The target is a pyridoxamine 5'-phosphate oxidase family protein from Nocardia.

Target sequence: MGARDAAGRRRAENTPAHVSRDLTTTESLRLLAGVRFGRIVYSRYALPTIRPVNHLVDGETIIVHAERAAGLAPERQVVAYEADTLDEDTRRGWCVIVTGTSDRVTDPAEIDRYRGQLCAWLPGPRDHFVRIEPDIITGIEFVDPDDPRLA

Starting binder sequence: MTPEEVDKMFDDARKTIAELIAKAERLVKEDPGDKYARLGLANLEFLAYELEEYVPDITDLDELEFIAESYKVTLEQVSDLLDEVAEAQRQ

Computed backbone of the complex, before any changes:
């Protein structure tokens, strides 16, 4: 029954599983760049749809393979993008949500570069990439209640 | 619904979209840094594009009725958003 720390102070018997902190834009983009999968949310005929996709972060933009987001129009569209590392067992991890606009990548040099960086992870048609330009970024990280970053 | 009633719903949606685009454009002009105004405008422009370029290819009346109702609900929500943005800019 180890409910006390080394100094004998009683931990709360019902310690919160986690506490959250808000992430800055820079922290959010860095975390997003450290993972390979997310979910793009877009709409058709005002109805939402969601697709799991691979991504990469290029500067402050998010690049995804358009063929993995079936029904995404080539025209500029408002989308959301989400990635997370939430772990039910540890009750730790982060969640980043981006809202912004998607546009087709048209520069052949960029297409060649992204094809090399992205296509090796998932099979599928390799025709098109979209760039998501963030306008709103929200990030939350669930940390230990004693985490010094909470100050 | 009859085909004529569905056509009316889409005509109403196009009219509403044009009105909301004009409103969103004014809000963006008043505060170009307002992200909700910019995103609202982008969303409306895409809905307008869909109505012109994709919806005409749909022939199933039940599908059209469902889509028309979806537009109606979404445009009410966008209208509410733009009202909130306008109120916030006046402060």
């Amino acid at each position: 029954m180890g409910a006390r720390d080394a100094a004998g102070r009683r931990r709360a018997e019902n310690t919160p599983a986690h506490v959250s902190r808000d992430l800055t834009t820079t922290e959010s983009l860095r975390l997003l760049a450290g993972v390979r999968f997310g979910r793009i949310v877009y709409s058709r005929y005002a109805l939402p749809t969601i697709r799991p996709v691979n991504h990469l972060v290029d500067g402050e933009t998010i690049i995804v393979h358009a063929e993995r987001a079936a029904g995404l129009a080539p025209e500029r569209q408002v989308v959301a993008y989400e990635a997370d590392t939430l772990d039910e067992d540890t009750r730790r991890g982060w969640c980043v949500i981006v809202t912004g606009t998607s546009d087709r990548v048209t520069d052949p040099a960029e297409i060649d570069r992204y094809r090399g960086q992205l296509c090796a992870w998932l099979p599928g048609p390799r025709d098109h990439f979209v760039r998501i330009e963030p306008d709103i970024i929200t990030g939350i990280e669930f940390v230990d209640p004693d985490d010094p970053r909470l100050a | 619904m009859t085909p004529e009633e569905v056509d009316k719903m889409f005509d109403d949606a196009r009219k509403t979209i044009a009105e909301l685009i004009a409103k969103a454009e004014r809000l963006v002009k008043e505060d170009p840094g307002d992200k909700y105004a910019r995103l609202g405008l982008a969303n409306l422009e895409f809905l307008a594009y869909e109505l012109e370029e994709y919806v005409p290819d749909i022939t199933d009346l039940d599908e059209l009725e469902f889509i028309a109702e979806s537009y109606k609900v979404t445009l009410e929500q966008v209208s509410d958003l733009l009202d909130e943005v306008a109120e916030a800019q006046r402060q």

All structures and binding effects described here are computed predictions, and none should be taken as a laboratory result.

Q: Is the A42V mutant predicted to be a stronger binder than the starting design, or a weaker one?

A: A stronger one. In the binder's second helix, A42 only grazes target V78 and T101, whereas valine rests against target R76, Q77 and V78. Its extra methyl groups probably fill space that alanine leaves empty. This mutant becomes the reference, the best design so far.

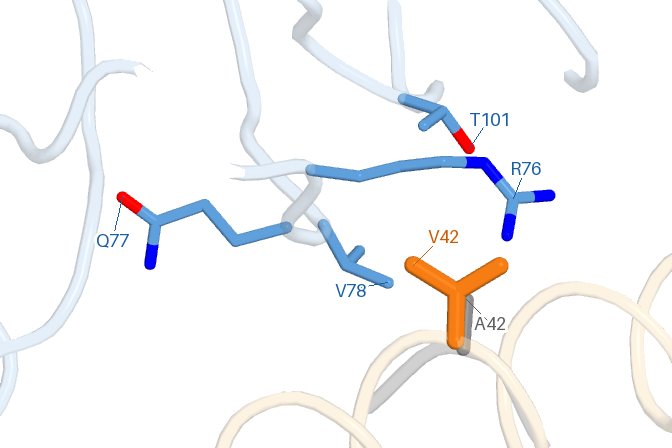
A42V beside target R76, Q77, V78 and T101, with the old side chain gray, the new one orange and the target's residues blue. Throughout, dashed lines are the polar contacts of just the one model drawn; the description keeps to bonds found in a majority of the models.

Q: What consequence is L39M/I67D expected to have for binding?

A: Predicted binding weakens, so the reference stands. Binder L39, in helix 2, lies against target V78, G100 and D135, and I67, in helix 3, against target Y45. The mutant cannot be placed reliably on the target. A charge facing an aromatic ring is a plausible liability, but either mutation could be responsible.

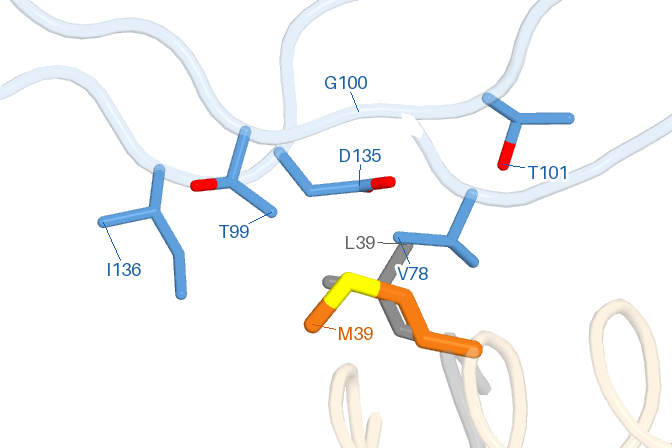
L39M with target V78, T99, G100, T101, D135 and I136.

Q: Is the N43Q mutant predicted to bind less well than the reference?

A: No, better. Binder N43, in helix 2, hardly reaches target V78. Glutamine, one methylene longer, packs against that strand residue and hydrogen-bonds to its backbone. The same amide with more reach seems to be what helps. N43Q is carried forward.

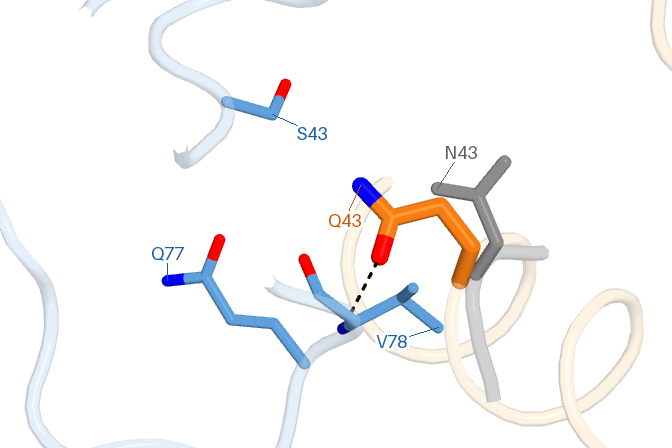
N43Q with target S43, Q77 and V78.

Q: Which better describes V55G in the predictions: stronger than the reference, or weaker?

A: Weaker, and it is dropped. Binder V55, at the end of helix 2, leans on target Y45, a contact that glycine gives up. Binder Y49 and Y54 also lose hydrogen bonds to target E75. New ones, from binder Q43 to target S43 and from binder E50 to the backbone of target A46, apparently do not compensate.

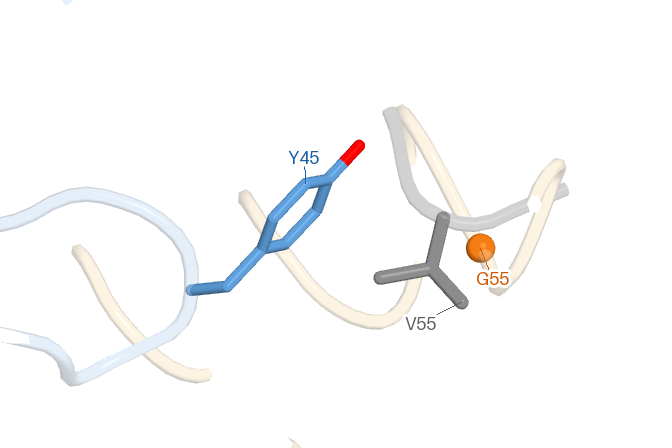
V55G with target Y45.

Q: What does F46M/I67Y/Y71R do to modelled binding?

A: It becomes far weaker, and the reference is retained. Binder F46, in helix 2, covers target A73, E75 and Q77. In helix 3, I67 meets target Y45, and Y71 meets target Y45 and A46. Disturbing both patches at once may explain the loss, but no dependable bound structure emerges and no single mutation can be blamed.

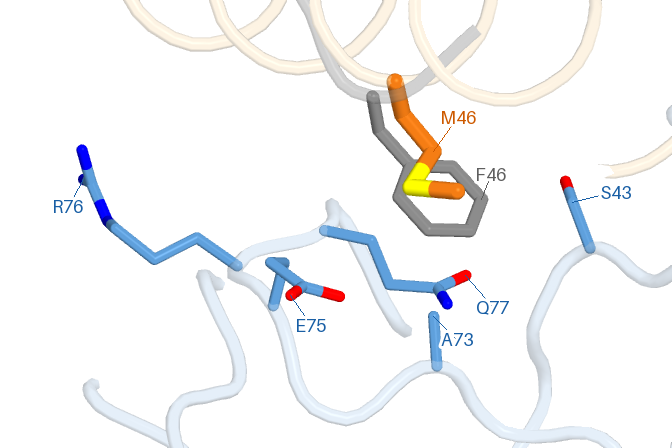
F46M with target S43, A73, E75, R76 and Q77.

Q: Is R38I expected to bind less well than the reference?

A: Yes, less well, so arginine stays. Binder R38, in helix 2, forms a salt bridge with target D135, while isoleucine makes no lasting contact. Binder K35 takes up a salt bridge with D135 but gives up its hydrogen bond to that residue's backbone. The aspartate seems best served by both basic residues together.

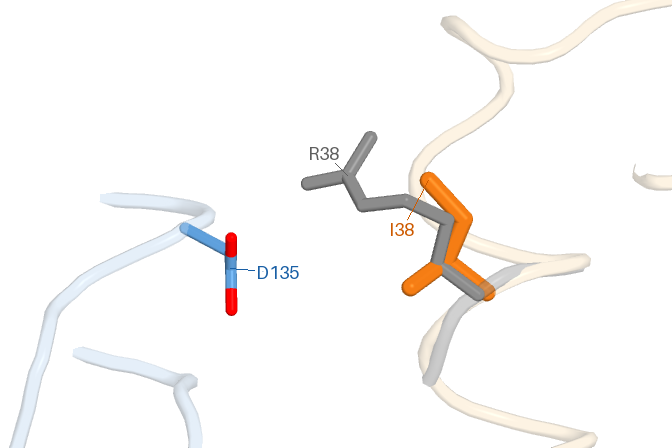
R38I with target D135.

Q: Does F46N/Y49K/E50T come out as a stronger predicted binder, or a weaker one?

A: A much weaker one, and it is set aside. All three positions lie in helix 2. Besides the F46 ring, the mutant removes Y49, which hydrogen-bonds to target E75, and E50, which hydrogen-bonds to the backbone of target Y45. Its placement is too uncertain to show what the replacements do.

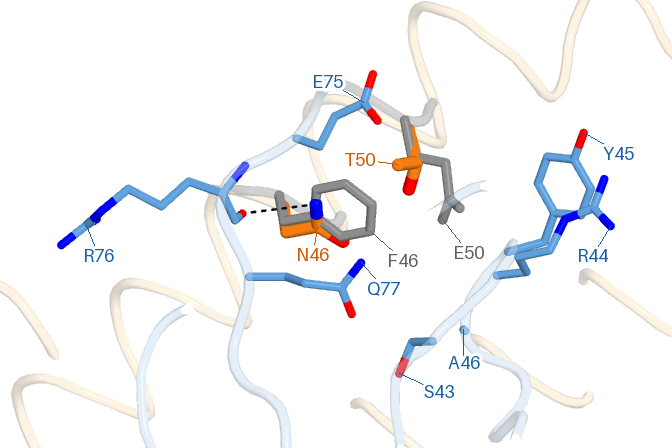
F46N and E50T with target S43, R44, Y45, A46, E75, R76 and Q77.

Q: How is Y49R/S70A predicted to affect binding?

A: Binding becomes stronger, and both mutations join the reference. Arginine at binder position 49 still lies against target E75, without tyrosine's hydrogen bond. In helix 3, alanine at 70 keeps serine's contact with target L47 but loses its hydrogen bond to the backbone of target Y45. A positive charge near E75 or a nonpolar neighbour for L47 could help, though their effects cannot be separated. The mutant also leaves binder E53 close to target E75, a pairing of like charges.

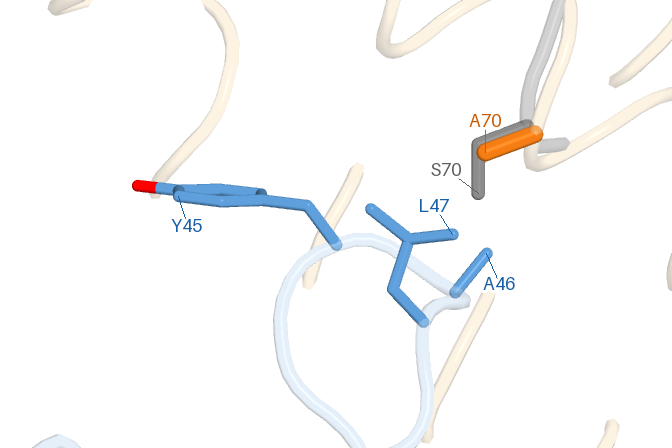
S70A with target Y45, A46 and L47.

Q: Do the predictions have Y36E/R49E/Y54S binding less well than the reference?

A: Yes, far less well, and none of these helix 2 mutations is kept. Binder position 36 loses its contact with target I136. Serine at 54 only brushes target Y45, where tyrosine engages both Y45 and E75. Binder E49 gains a salt bridge with target R76, yet F46 slips off target A73 and E75. One new charge pair does not rescue the combination.

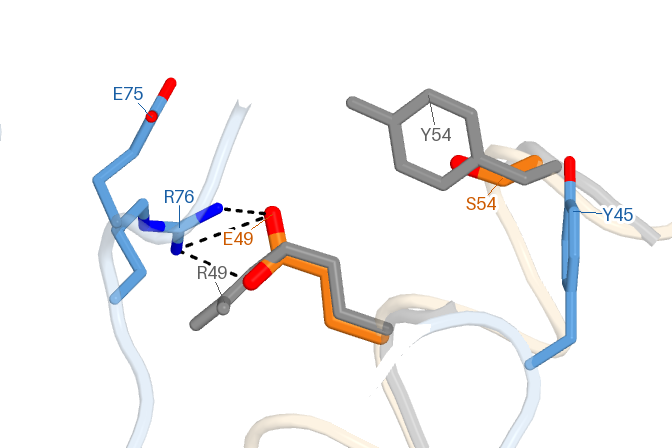
Y54S and R49E with target Y45, E75 and R76.

Q: Is F46S modelled as stronger or weaker than the reference?

A: Weaker, so phenylalanine remains. Its ring spans target A73, E75 and Q77, while serine reaches only Q77. Binder Q43 also loses its hold on target V78, although binder R49 gains a hydrogen bond to the backbone of target R76. The ring probably both covers this surface and helps seat its neighbours.

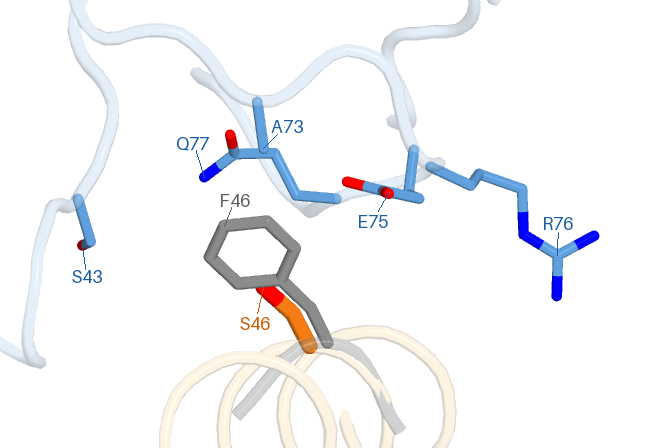
F46S with target S43, A73, E75, R76 and Q77.

Q: What consequence does V55L have for predicted binding?

A: Binding weakens, and the reference is unchanged. Although leucine is larger than valine and also hydrophobic, it fails to stay in contact with target Y45. With glycine faring poorly too, binder position 55 appears to depend on shape as well as size.

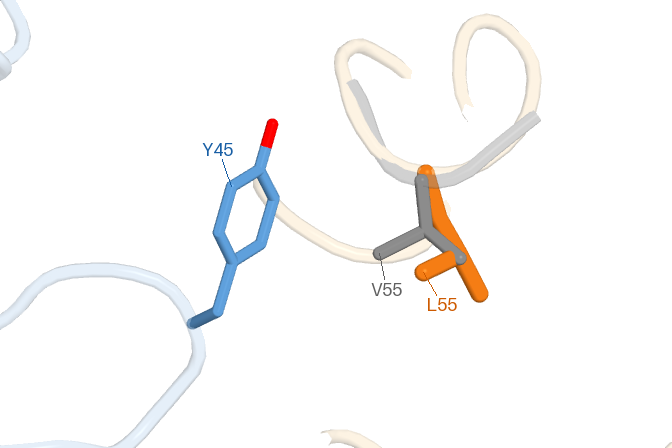
V55L with target Y45.

Q: Is the E53N mutant expected to bind less well than the reference?

A: No, it is expected to bind better and becomes the new reference. Binder E53, in helix 2, holds a negative charge near target E75. Neutral asparagine makes only faint contact there, so relief of repulsion is the likely benefit. Binder R49 also gains a hydrogen bond to the backbone of target R76.

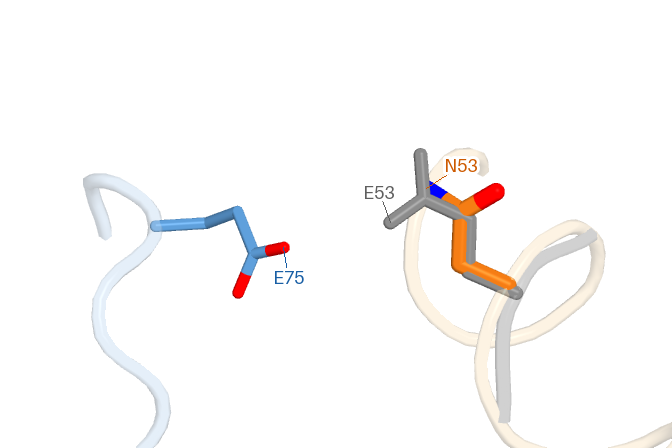
E53N with target E75.

Q: Which fits the prediction for Y54A: a stronger binder, or a weaker one?

A: Neither; it is about equivalent, and the reference stays. Binder Y54 packs against target Y45 and E75 and hydrogen-bonds to E75, whereas alanine scarcely meets Y45. The contacts do not explain why losing them costs so little.

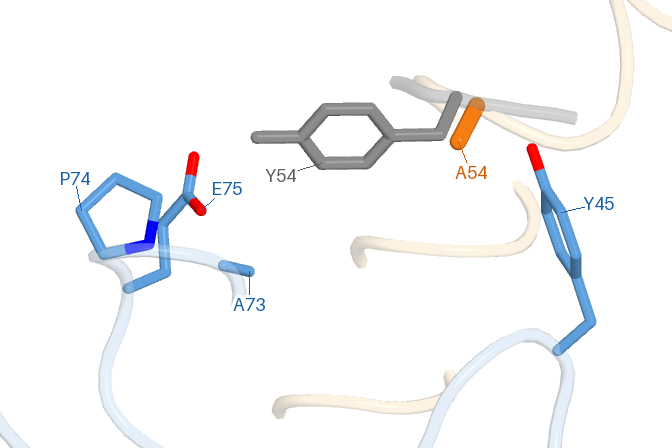
Y54A with target Y45, A73, P74 and E75.

Q: What effect is Q43F/F46S/L64G computed to have on binding?

A: It becomes far weaker, and the mutant is discarded. Binder F43 lies against target V78 without glutamine's hydrogen bond, and binder S46 again reaches only target Q77. Position 64, in the binder's third helix, has no stable target contact either way, though glycine could loosen the helix. F46S is unfavorable alone, but the shares of the loss here are unknown.

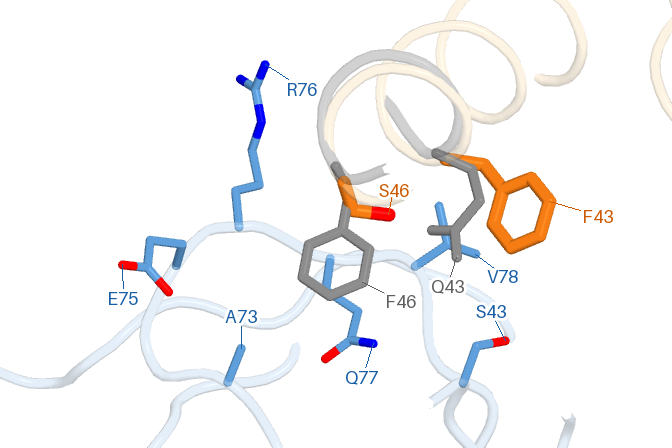
F46S and Q43F with target S43, A73, E75, R76, Q77 and V78.

Q: Is Q43F by itself predicted to bind less well than the reference?

A: Yes, less well, so glutamine is kept. Phenylalanine only skims target S43 and V78, and its ring cannot hydrogen-bond to the V78 backbone. Taken with the earlier asparagine, this suggests that binder position 43 needs both reach and a polar tip.

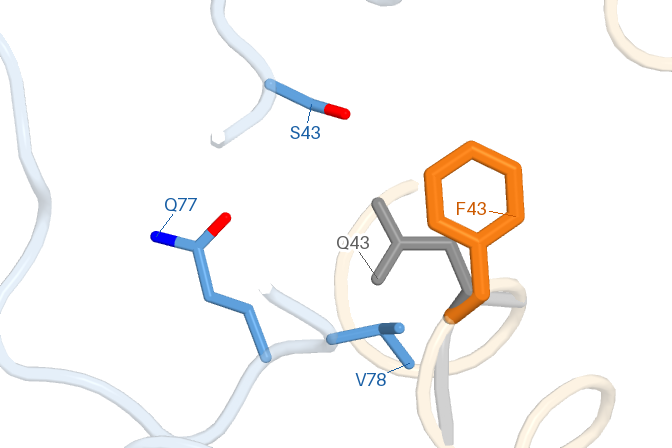
Q43F with target S43, Q77 and V78.

Q: Is G40S/Y54A/F66I a stronger or a weaker predicted binder than the reference?

A: A stronger one, and all three mutations are adopted. Binder position 40 makes no consistent target contact before or after, though serine may steady helix 2. Position 54 again loses target E75, and position 66, in helix 3, largely withdraws from target L47, while binder A70 gains contact with target A46. Since Y54A alone changes little, the gain presumably involves the other mutations, but the contacts offer no clear explanation.

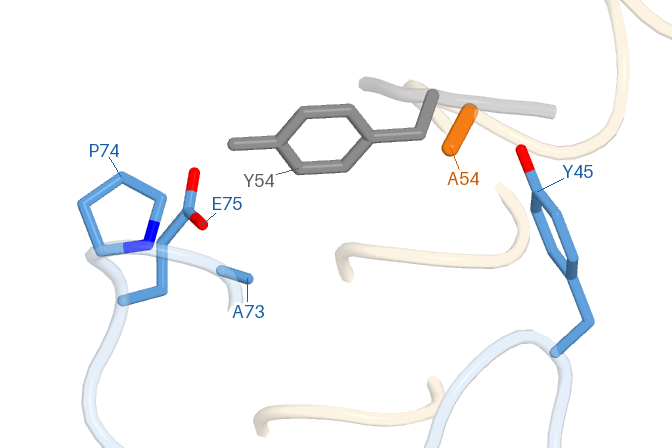
Y54A with target Y45, A73, P74 and E75.

The best design overall carries G40S/A42V/N43Q/Y49R/E53N/Y54A/F66I/S70A. It is predicted to bind far better than the starting design, and its interface is modelled with confidence.

Final binder sequence: MTPEEVDKMFDDARKTIAELIAKAERLVKEDPGDKYARLSLVQLEFLARELENAVPDITDLDELEIIAEAYKVTLEQVSDLLDEVAEAQRQ

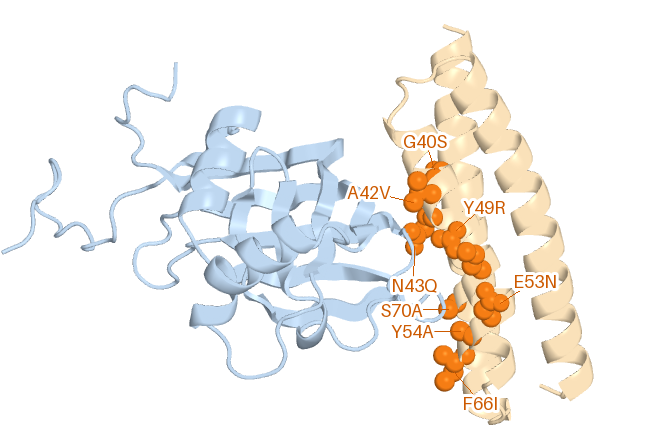
The final complex, with the target pale blue, the binder pale orange and the side chains that differ from the start as orange spheres.

Against this target, the predictions favor a binder that covers three patches. At target D135 and I136, they favor arginine at binder position 38, accompanied by K35 and the packing of Y36 and L39. Along target A73 to V78, they favor a compact hydrophobic valine at 42, a glutamine at 43 that reaches the backbone, and an aromatic ring at 46. Near target E75, the preferred design has a neutral residue at 53 and arginine at 49, the latter supported only in combination.

Around target Y45, A46 and L47, the predictions favor valine at binder position 55. The best design also packs L47, I58, I67, A70 and Y71 there, with E50 and T74 hydrogen-bonding to the target backbone, although none of these is tested alone. The tyrosine at 54 appears dispensable.

The predictions argue against an acidic residue at 53 beside target E75, losing the salt bridge at 38, shrinking 46 to serine, putting an aromatic ring at 43, and exchanging the valine at 55 for glycine or leucine.